# Reading side-chain edits in a minibinder against RraB

The target is the ribonuclease E inhibitor RraB from Bacillaceae.

Target sequence: MFFKKRKFPRDEDGDVLHALDKYGCDFSVEQTVEFVIDVPNEISGIQVLEVLKTEGYRCELDHDEEEEMWTVYCFNDMMLTYEGIVEIQNKLRDLVHPLDGEIDGWGVGLEE

Starting binder sequence: MKKLTKEEKREKAREIFKVNKRAAKKRWREMSDEEREEVKKNRGKDPEGVPGFLKPKVQGRVFFFNGKSPYAHLGKEAVKEYLKQ

Predicted starting complex, target first:
Amino acid sequence: MFFKKRKFPRDEDGDVLHALDKYGCDFSVEQTVEFVIDVPNEISGIQVLEVLKTEGYRCELDHDEEEEMWTVYCFNDMMLTYEGIVEIQNKLRDLVHPLDGEIDGWGVGLEE
Amino acid sequence: MKKLTKEEKREKAREIFKVNKRAAKKRWREMSDEEREEVKKNRGKDPEGVPGFLKPKVQGRVFFFNGKSPYAHLGKEAVKEYLKQ
Repeated sequence: MFFKKRKFPRDEDGDVLHALDKYGCDFSVEQTVEFVIDVPNEISGIQVLEVLKTEGYRCELDHDEEEEMWTVYCFNDMMLTYEGIVEIQNKLRDLVHPLDGEIDGWGVGLEE
Repeated sequence: MKKLTKEEKREKAREIFKVNKRAAKKRWREMSDEEREEVKKNRGKDPEGVPGFLKPKVQGRVFFFNGKSPYAHLGKEAVKEYLKQ
């Protein structure tokens, strides 16, 4: 039973927001949120980059040559809300799934 | 004693974050099915005593993220230690 003042749902997204709140994140200003997208190869990565850039996102493709792993990082300046985070992840998923992209979470970096 | 600008700190933190993410993905791939299920079982739990989302801390920035494994960049023993907190 949790009638405590937890502001966020108890799931993967809510847990991150809860941790940010406990750390002292300022929810009254926009933060740069980074969404992680796994892609199987360079071709899919480039296609995802093009689609996301066309939608107005800042993004970059990372290639781990040693492990032959490809990742697209998508940045969005936004207010940190649970609904907003879920909505953006769903939107990104719809855009990248046809290109064999798979959403693998999100994160925020804060200055200490 | 040389101070980095705000932008330089962000750039360094960004590169370290990507290295950590690569390491997390590699570790996830290397885990046994049993190890992965243990991580999944604990994923999303209330982090009371386990501030796993506060790591890694790089160049004056603290990163909070999720994904396949928010703890995969940590060794197996480190994950157990965080889950005990």

All structures and outcomes here are computed rather than measured, with each change in binding judged by how a predicted interface scores.

## 1. R14P + R22E + R29L

The variant R14P + R22E + R29L is predicted to impair binding severely, so the starting design remains the parent. In the parent's first helix, Arg14 forms salt bridges with target Glu34 and Glu60, Arg22 with target Asp62, and Arg29 with target Glu67. The variant cannot be placed reliably. Lost charge pairing and a helix distorted by proline are both plausible causes.

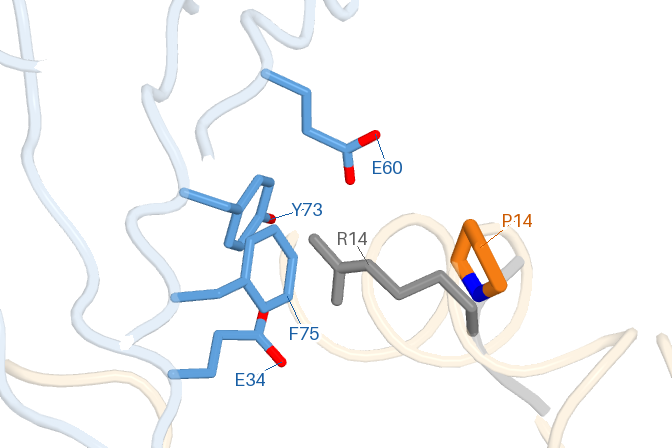
R14P laid onto the parent's pose near target Glu34, Glu60, Tyr73 and Phe75, with the old side chain gray, the new one orange and target residues blue. Throughout, dashed lines are the polar contacts of just the one model drawn; the description keeps to bonds found in a majority of the models.

## 2. R22V

R22V leaves the score about level, and the parent stays. Binder Arg22 pairs with target Asp62 and hydrogen-bonds to the backbone of target His63, whereas valine rests against target Asp64, Glu67 and Met69. Binder Lys18 takes over the salt bridge, which may offset the loss.

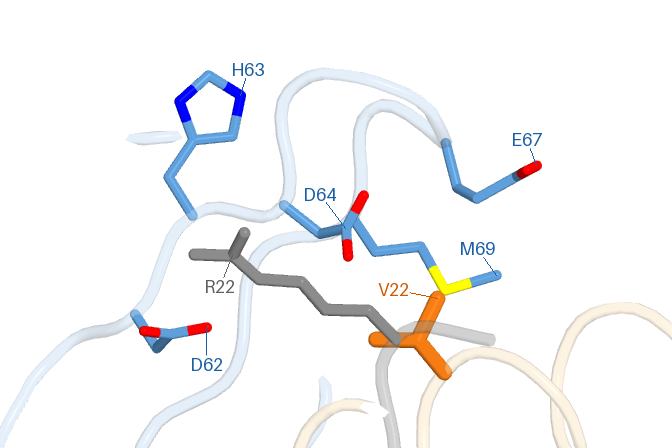
R22V beside target Asp62, His63, Asp64, Glu67 and Met69.

## 3. F17N + K25H + F64W

By the score, F17N + K25H + F64W is inferior, and it is dropped. The parent's Phe17 lies against target Glu34 and Tyr73, its Lys25 pairs with target Asp38, and its Phe64 sits among target Ala19, Leu20, Tyr23 and Leu110. Tryptophan may be too bulky for that hydrophobic site, but with three edits and no dependable pose, the cause is unresolved.

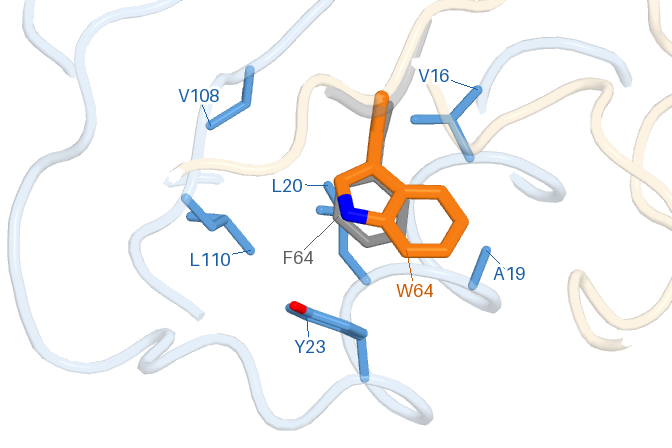
F64W among target Val16, Ala19, Leu20, Tyr23, Val108 and Leu110.

## 4. R10E + E48D + F53L

R10E + E48D + F53L is predicted to improve binding and becomes the parent. In the binder's first strand, Phe53 lay against target Asp15, Val16 and Ala19, while the smaller leucine only grazes the last two. Binder position 10 loses a faint contact with target Glu111, and loop position 48 has no steady partner before or after. These contacts do not explain the gain, and no single edit can take the credit.

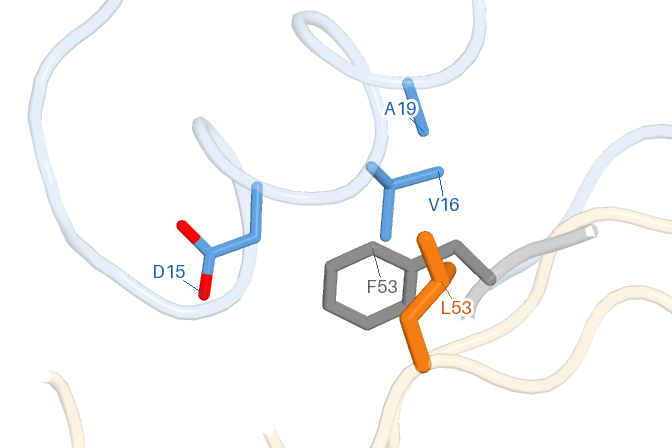
F53L next to target Asp15, Val16 and Ala19.

## 5. K25R + V50R + F64E

K25R + V50R + F64E is far inferior by the score and is set aside. In the parent, Lys25 brushes target Met69 and Val50 meets target Asp15. The variant's pose is uncertain, but the likeliest problem is replacing binder Phe64 with glutamate, because burying a charge among nonpolar side chains is costly.

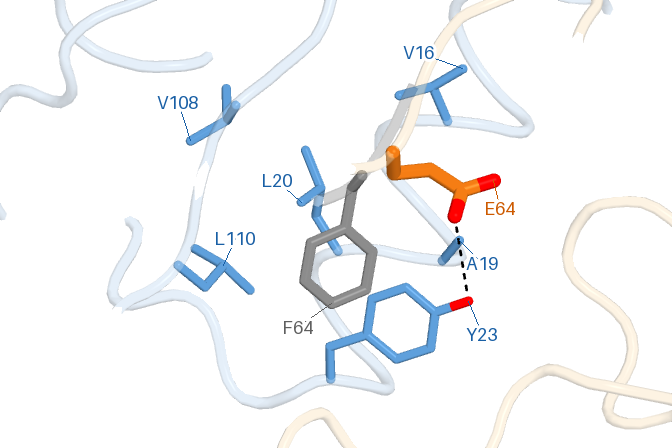
F64E among target Val16, Ala19, Leu20, Tyr23, Val108 and Leu110.

## 6. L54I + R61L + N66A

Together, L54I + R61L + N66A are predicted to impair binding, and none is kept. In the binder's second strand, Leu61 still touches target Glu111 but loses arginine's salt bridge to it and the hydrogen bond to target Gly109. Binder Ala66 contacts target Val16 and Trp106, where asparagine made only light contacts, and binder position 54 stays off the interface. The missing arginine is a reasonable suspect.

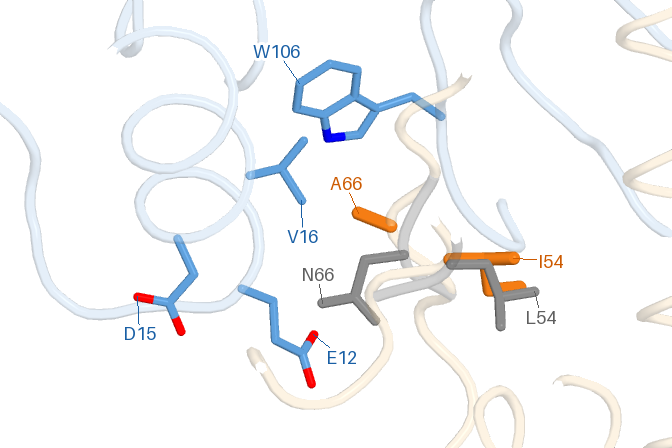
N66A and L54I, with target Glu12, Asp15, Val16 and Trp106.

## 7. K9I + E10L + F64S

The score rates K9I + E10L + F64S far inferior, leaving the parent unchanged. The parent's Lys9 pairs with target Glu111, while its Glu10 has no stable partner. No trustworthy pose emerges, but isoleucine cannot form that salt bridge, and serine is probably too small and polar to fill the site of binder Phe64.

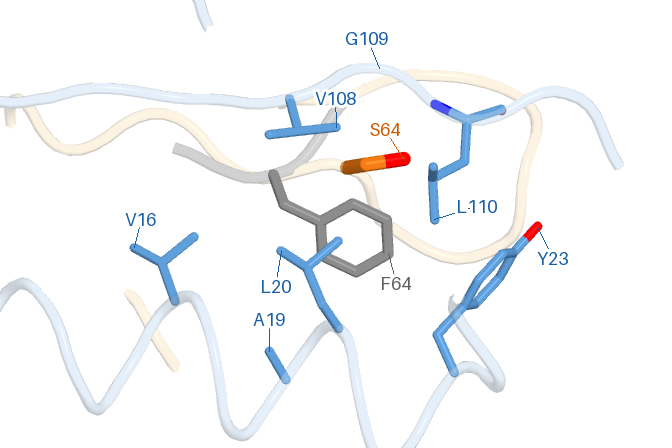
F64S laid onto the parent's pose, with target residues including Ala19, Leu20, Tyr23 and Leu110.

## 8. L53Y + K57H + F63E

L53Y + K57H + F63E is predicted to impair binding greatly and is discarded. In the parent's strands, Leu53 skims target Val16 and Ala19, Lys57 pairs with target Glu112, and Phe63 covers target Gly109. Removing a positive charge and adding a negative one may suit the target's acidic end poorly, though there is no reliable pose to check.

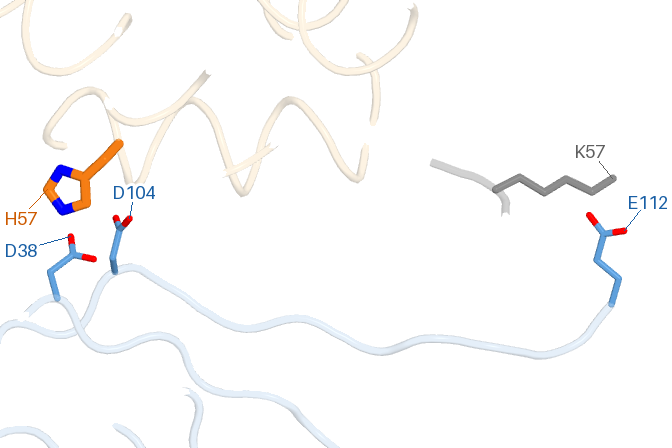
K57H laid onto the parent's pose, with target Asp38, Asp104 and Glu112.

## 9. K18I

K18I makes little difference to predicted binding and is not adopted. Binder Lys18 gives up its salt bridge with target Asp62, and isoleucine only brushes that residue and target Tyr73. This charge pair appears dispensable, perhaps because contacts form elsewhere, including one between binder Lys6 and target Glu111.

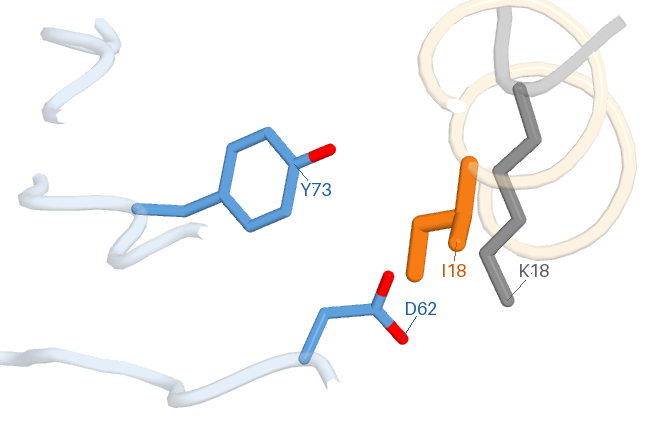
K18I near target Asp62 and Tyr73, with the parent laid onto the variant's pose.

## 10. E10N + G67S

E10N + G67S is superior by the score, and both edits carry forward. In the binder's second strand, Gly67 only just reached target Glu12 and Asp104. Serine adds a hydroxyl group and hydrogen-bonds to that aspartate, while neighbouring binder Lys68 now pairs with it backbone to backbone. That is a plausible source of the gain, although E10N, which makes no steady contact, also removes a negative charge from a binder facing an acidic target.

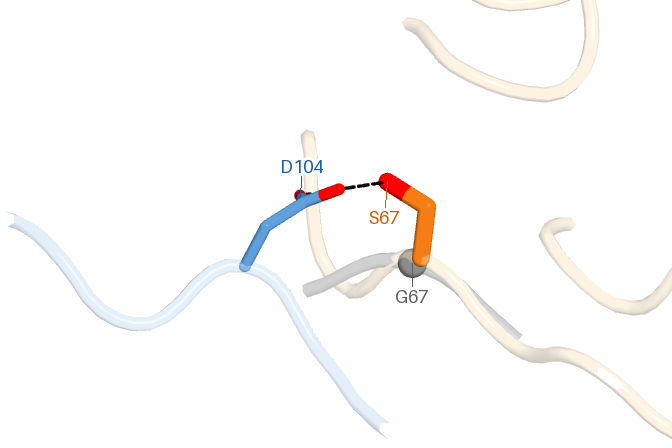
G67S beside target Asp104.

## 11. R14P

On its own, R14P is predicted to impair binding sharply, so arginine stays. Binder Arg14 pairs with target Glu34 and lies against target Tyr73 and Phe75, whereas proline keeps only a trace of contact with the glutamate. Proline also lacks the backbone hydrogen that a helix needs, so lost contacts and local distortion may both contribute. This edit could have been enough to explain variant 1.

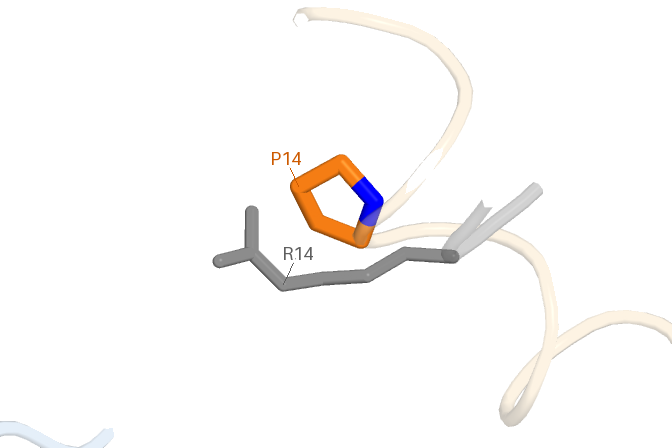
R14P with the parent laid onto the variant's pose and no target residue near enough to draw.

## 12. K18Y + G60K

K18Y + G60K proves far inferior by the score and is not retained. The parent's Lys18 contacts target Asp62 and Asp64, and its loop residue Gly60 shares a backbone hydrogen bond with target Glu112. The variant has no dependable placement. Since binder position 18 tolerated isoleucine, suspicion leans toward the lost glycine, though tyrosine could bring its own problems.

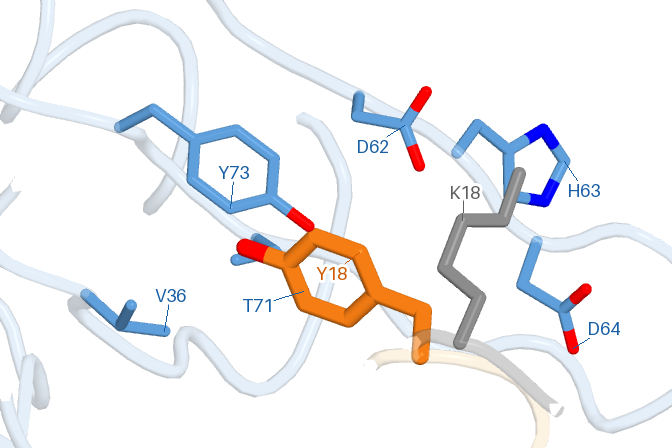
K18Y laid onto the parent's pose, with target residues including Asp62, Asp64 and Tyr73.

## 13. K21L

K21L is predicted to impair binding, and the parent stands. Lys21, in the binder's first helix, forms a salt bridge with target Asp38, while leucine merely grazes target Asp104. These acidic neighbours probably favor a long, positive side chain over a branched, nonpolar one.

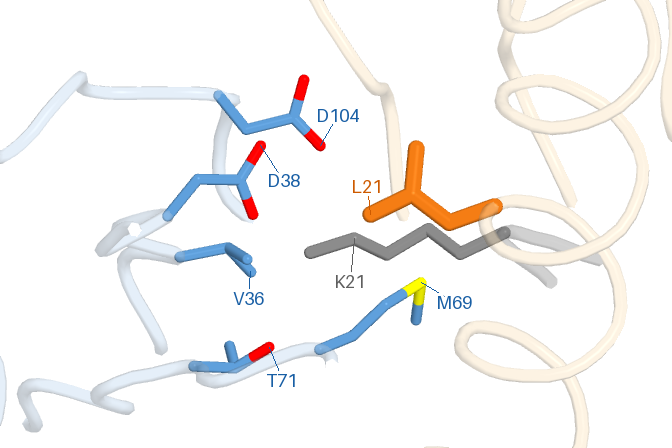
K21L among target Val36, Asp38, Met69, Thr71 and Asp104.

## 14. G60H

With G60H, the design is far inferior by the score, so glycine is kept. The backbone hydrogen bond to target Glu112 survives, and the local contact therefore does not explain the drop. Farther away, binder Lys68 loses hydrogen bonds to target Gln89 and Asp104, though other contacts appear. Glycine may allow a loop shape that helps position the binder's second strand, which would also fit variant 12.

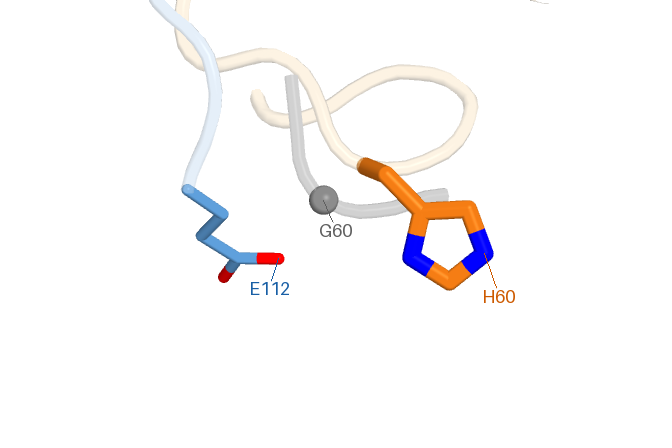
G60H beside target Glu112.

## 15. R61L

R61L alone is inferior by the score and is left behind. Like binder Arg61, leucine lies against target Gly109 and Glu111, but it can neither hydrogen-bond to the glycine's backbone through its side chain nor form a salt bridge with the glutamate. Packing alone seems insufficient here, supporting the reading of variant 6.

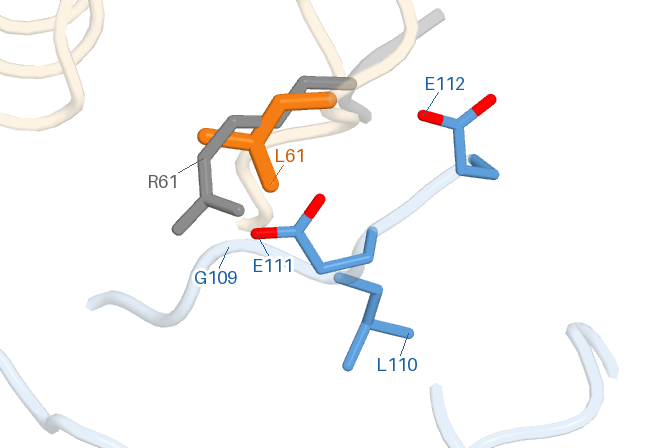
R61L alongside target Gly109, Leu110, Glu111 and Glu112.

## 16. P56F

P56F is predicted to improve binding greatly and gives the new parent. Neither proline nor phenylalanine at this position in the binder's first strand touches the target steadily, so direct contacts do not explain the result. Elsewhere, binder Lys55 gains contact with target Tyr23, binder Asn66 with target Glu12, and binder Lys25 with the backbone of target Glu67. Removing proline may let the strand adopt a more regular shape and seat its neighbours better.

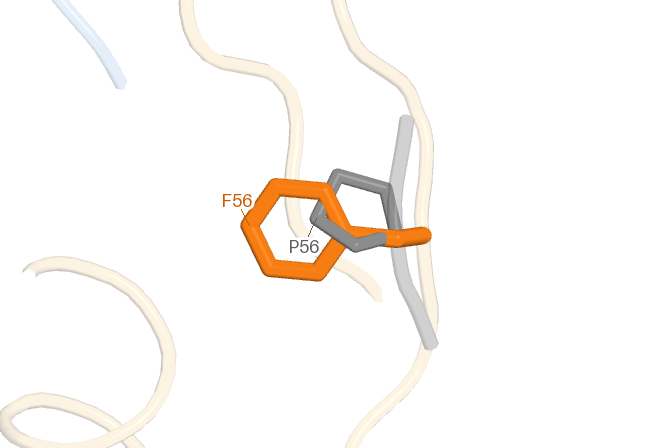
P56F, with no target residue near enough to draw.

## 17. V50I + K68Y

V50I + K68Y scores about the same as the parent, which is retained. Binder loop position 50 keeps target Asp15 and exchanges target Glu12 for Val16. Binder Tyr68 packs broadly and hydrogen-bonds to target Asp13, Gln89 and Trp106, but gives up lysine's salt bridge to that aspartate. The gains and losses may cancel: a wider footprint need not mean better predicted binding.

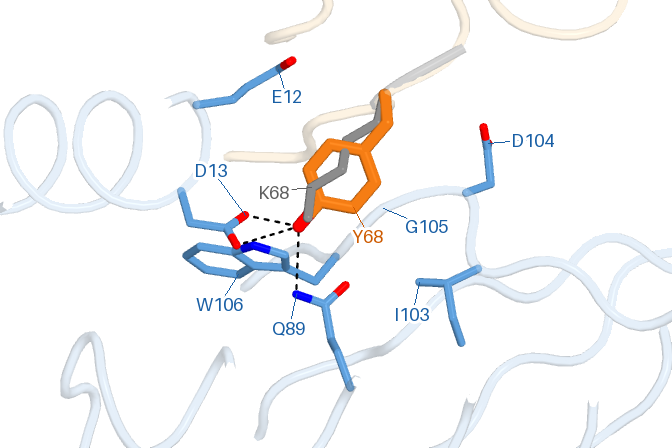
K68Y with target residues including Asp13, Gln89, Asp104 and Trp106.

## 18. R22A

Predicted binding is essentially unchanged by R22A, and the edit is not carried forward. In this parent, Arg22 forms salt bridges with target Asp64 and Glu66, whereas alanine only skims target Asp64, Glu67 and Met69. As with R22V, binder Lys18 picks up contacts, here with target Asp62 and His63, and may compensate.

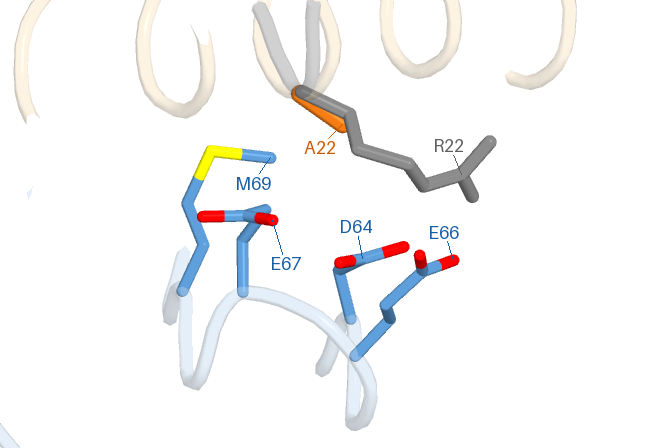
R22A near target Asp64, Glu66, Glu67 and Met69.

## 19. R22Y + K25Y

R22Y + K25Y is inferior by the score, so the parent holds. Binder Tyr22 trades arginine's salt bridges for a hydrogen bond to target Asp62 and contact with target Asp64 and Met69. Binder Tyr25 touches target Glu67 and Met69 but loses the hydrogen bond to the glutamate's backbone. Because smaller uncharged residues were tolerated at binder position 22, added bulk or the loss of binder Lys25 is the likelier cause.

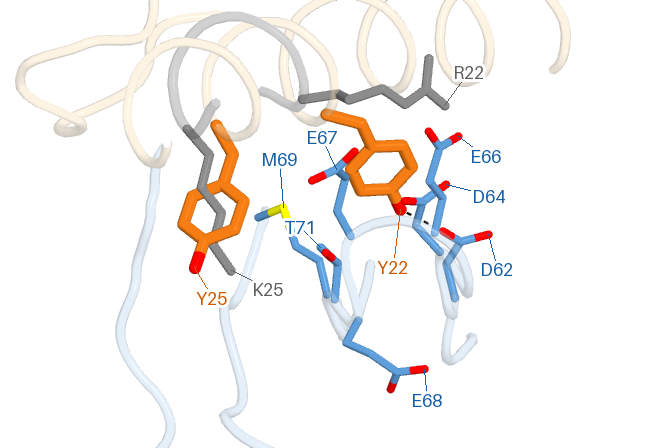
R22Y and K25Y with target residues including Asp62, Asp64, Glu66, Glu67 and Met69.

## What this target wants from a binder

The best design is variant 16, far superior to the start by the score. Relative to the start, it carries R10N + E48D + F53L + P56F + G67S.

Final binder sequence: MKKLTKEEKNEKAREIFKVNKRAAKKRWREMSDEEREEVKKNRGKDPDGVPGLLKFKVQGRVFFFNSKSPYAHLGKEAVKEYLKQ

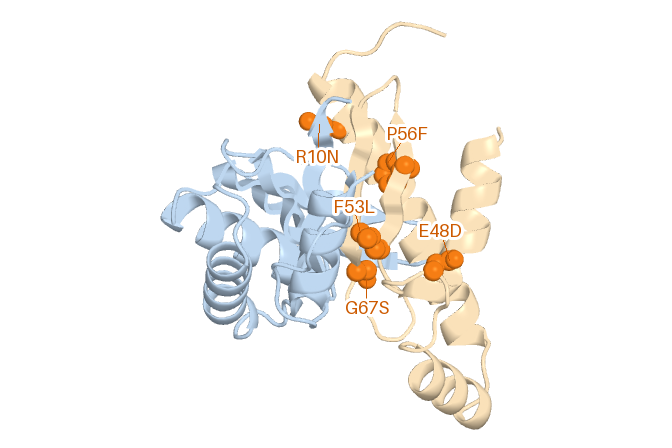
The final complex, with the target pale blue, the binder pale orange and side chains that differ from the start as orange spheres.

The predictions favor a binder strand that pairs backbone to backbone with target Trp106, Val108 and Leu110. Along it, binder Phe64 fills the hydrophobic site by target Ala19, Leu20 and Tyr23. Every variant replacing it fared worse, though always with other edits present. Binder position 61 favors arginine over leucine beside target Glu111, and a small hydrogen-bonding residue at binder position 67 appears to suit target Asp104.

On the binder's first helix, the predictions favor long, positive side chains at particular sites: Arg14 against target Glu34, Tyr73 and Phe75, and Lys21 against target Asp38 and Asp104. Other salt bridges seem optional, since the binder tolerates isoleucine at 18, valine or alanine at 22, and tyrosine at 68 alongside V50I.

They also favor binder Gly60 and Phe56, possibly for the backbone shapes these permit. The binder choices they argue against are proline at 14 or 56, leucine at 21 or 61, a large side chain at 60, paired tyrosines at 22 and 25, and probably a charged, small polar or oversized residue at 64.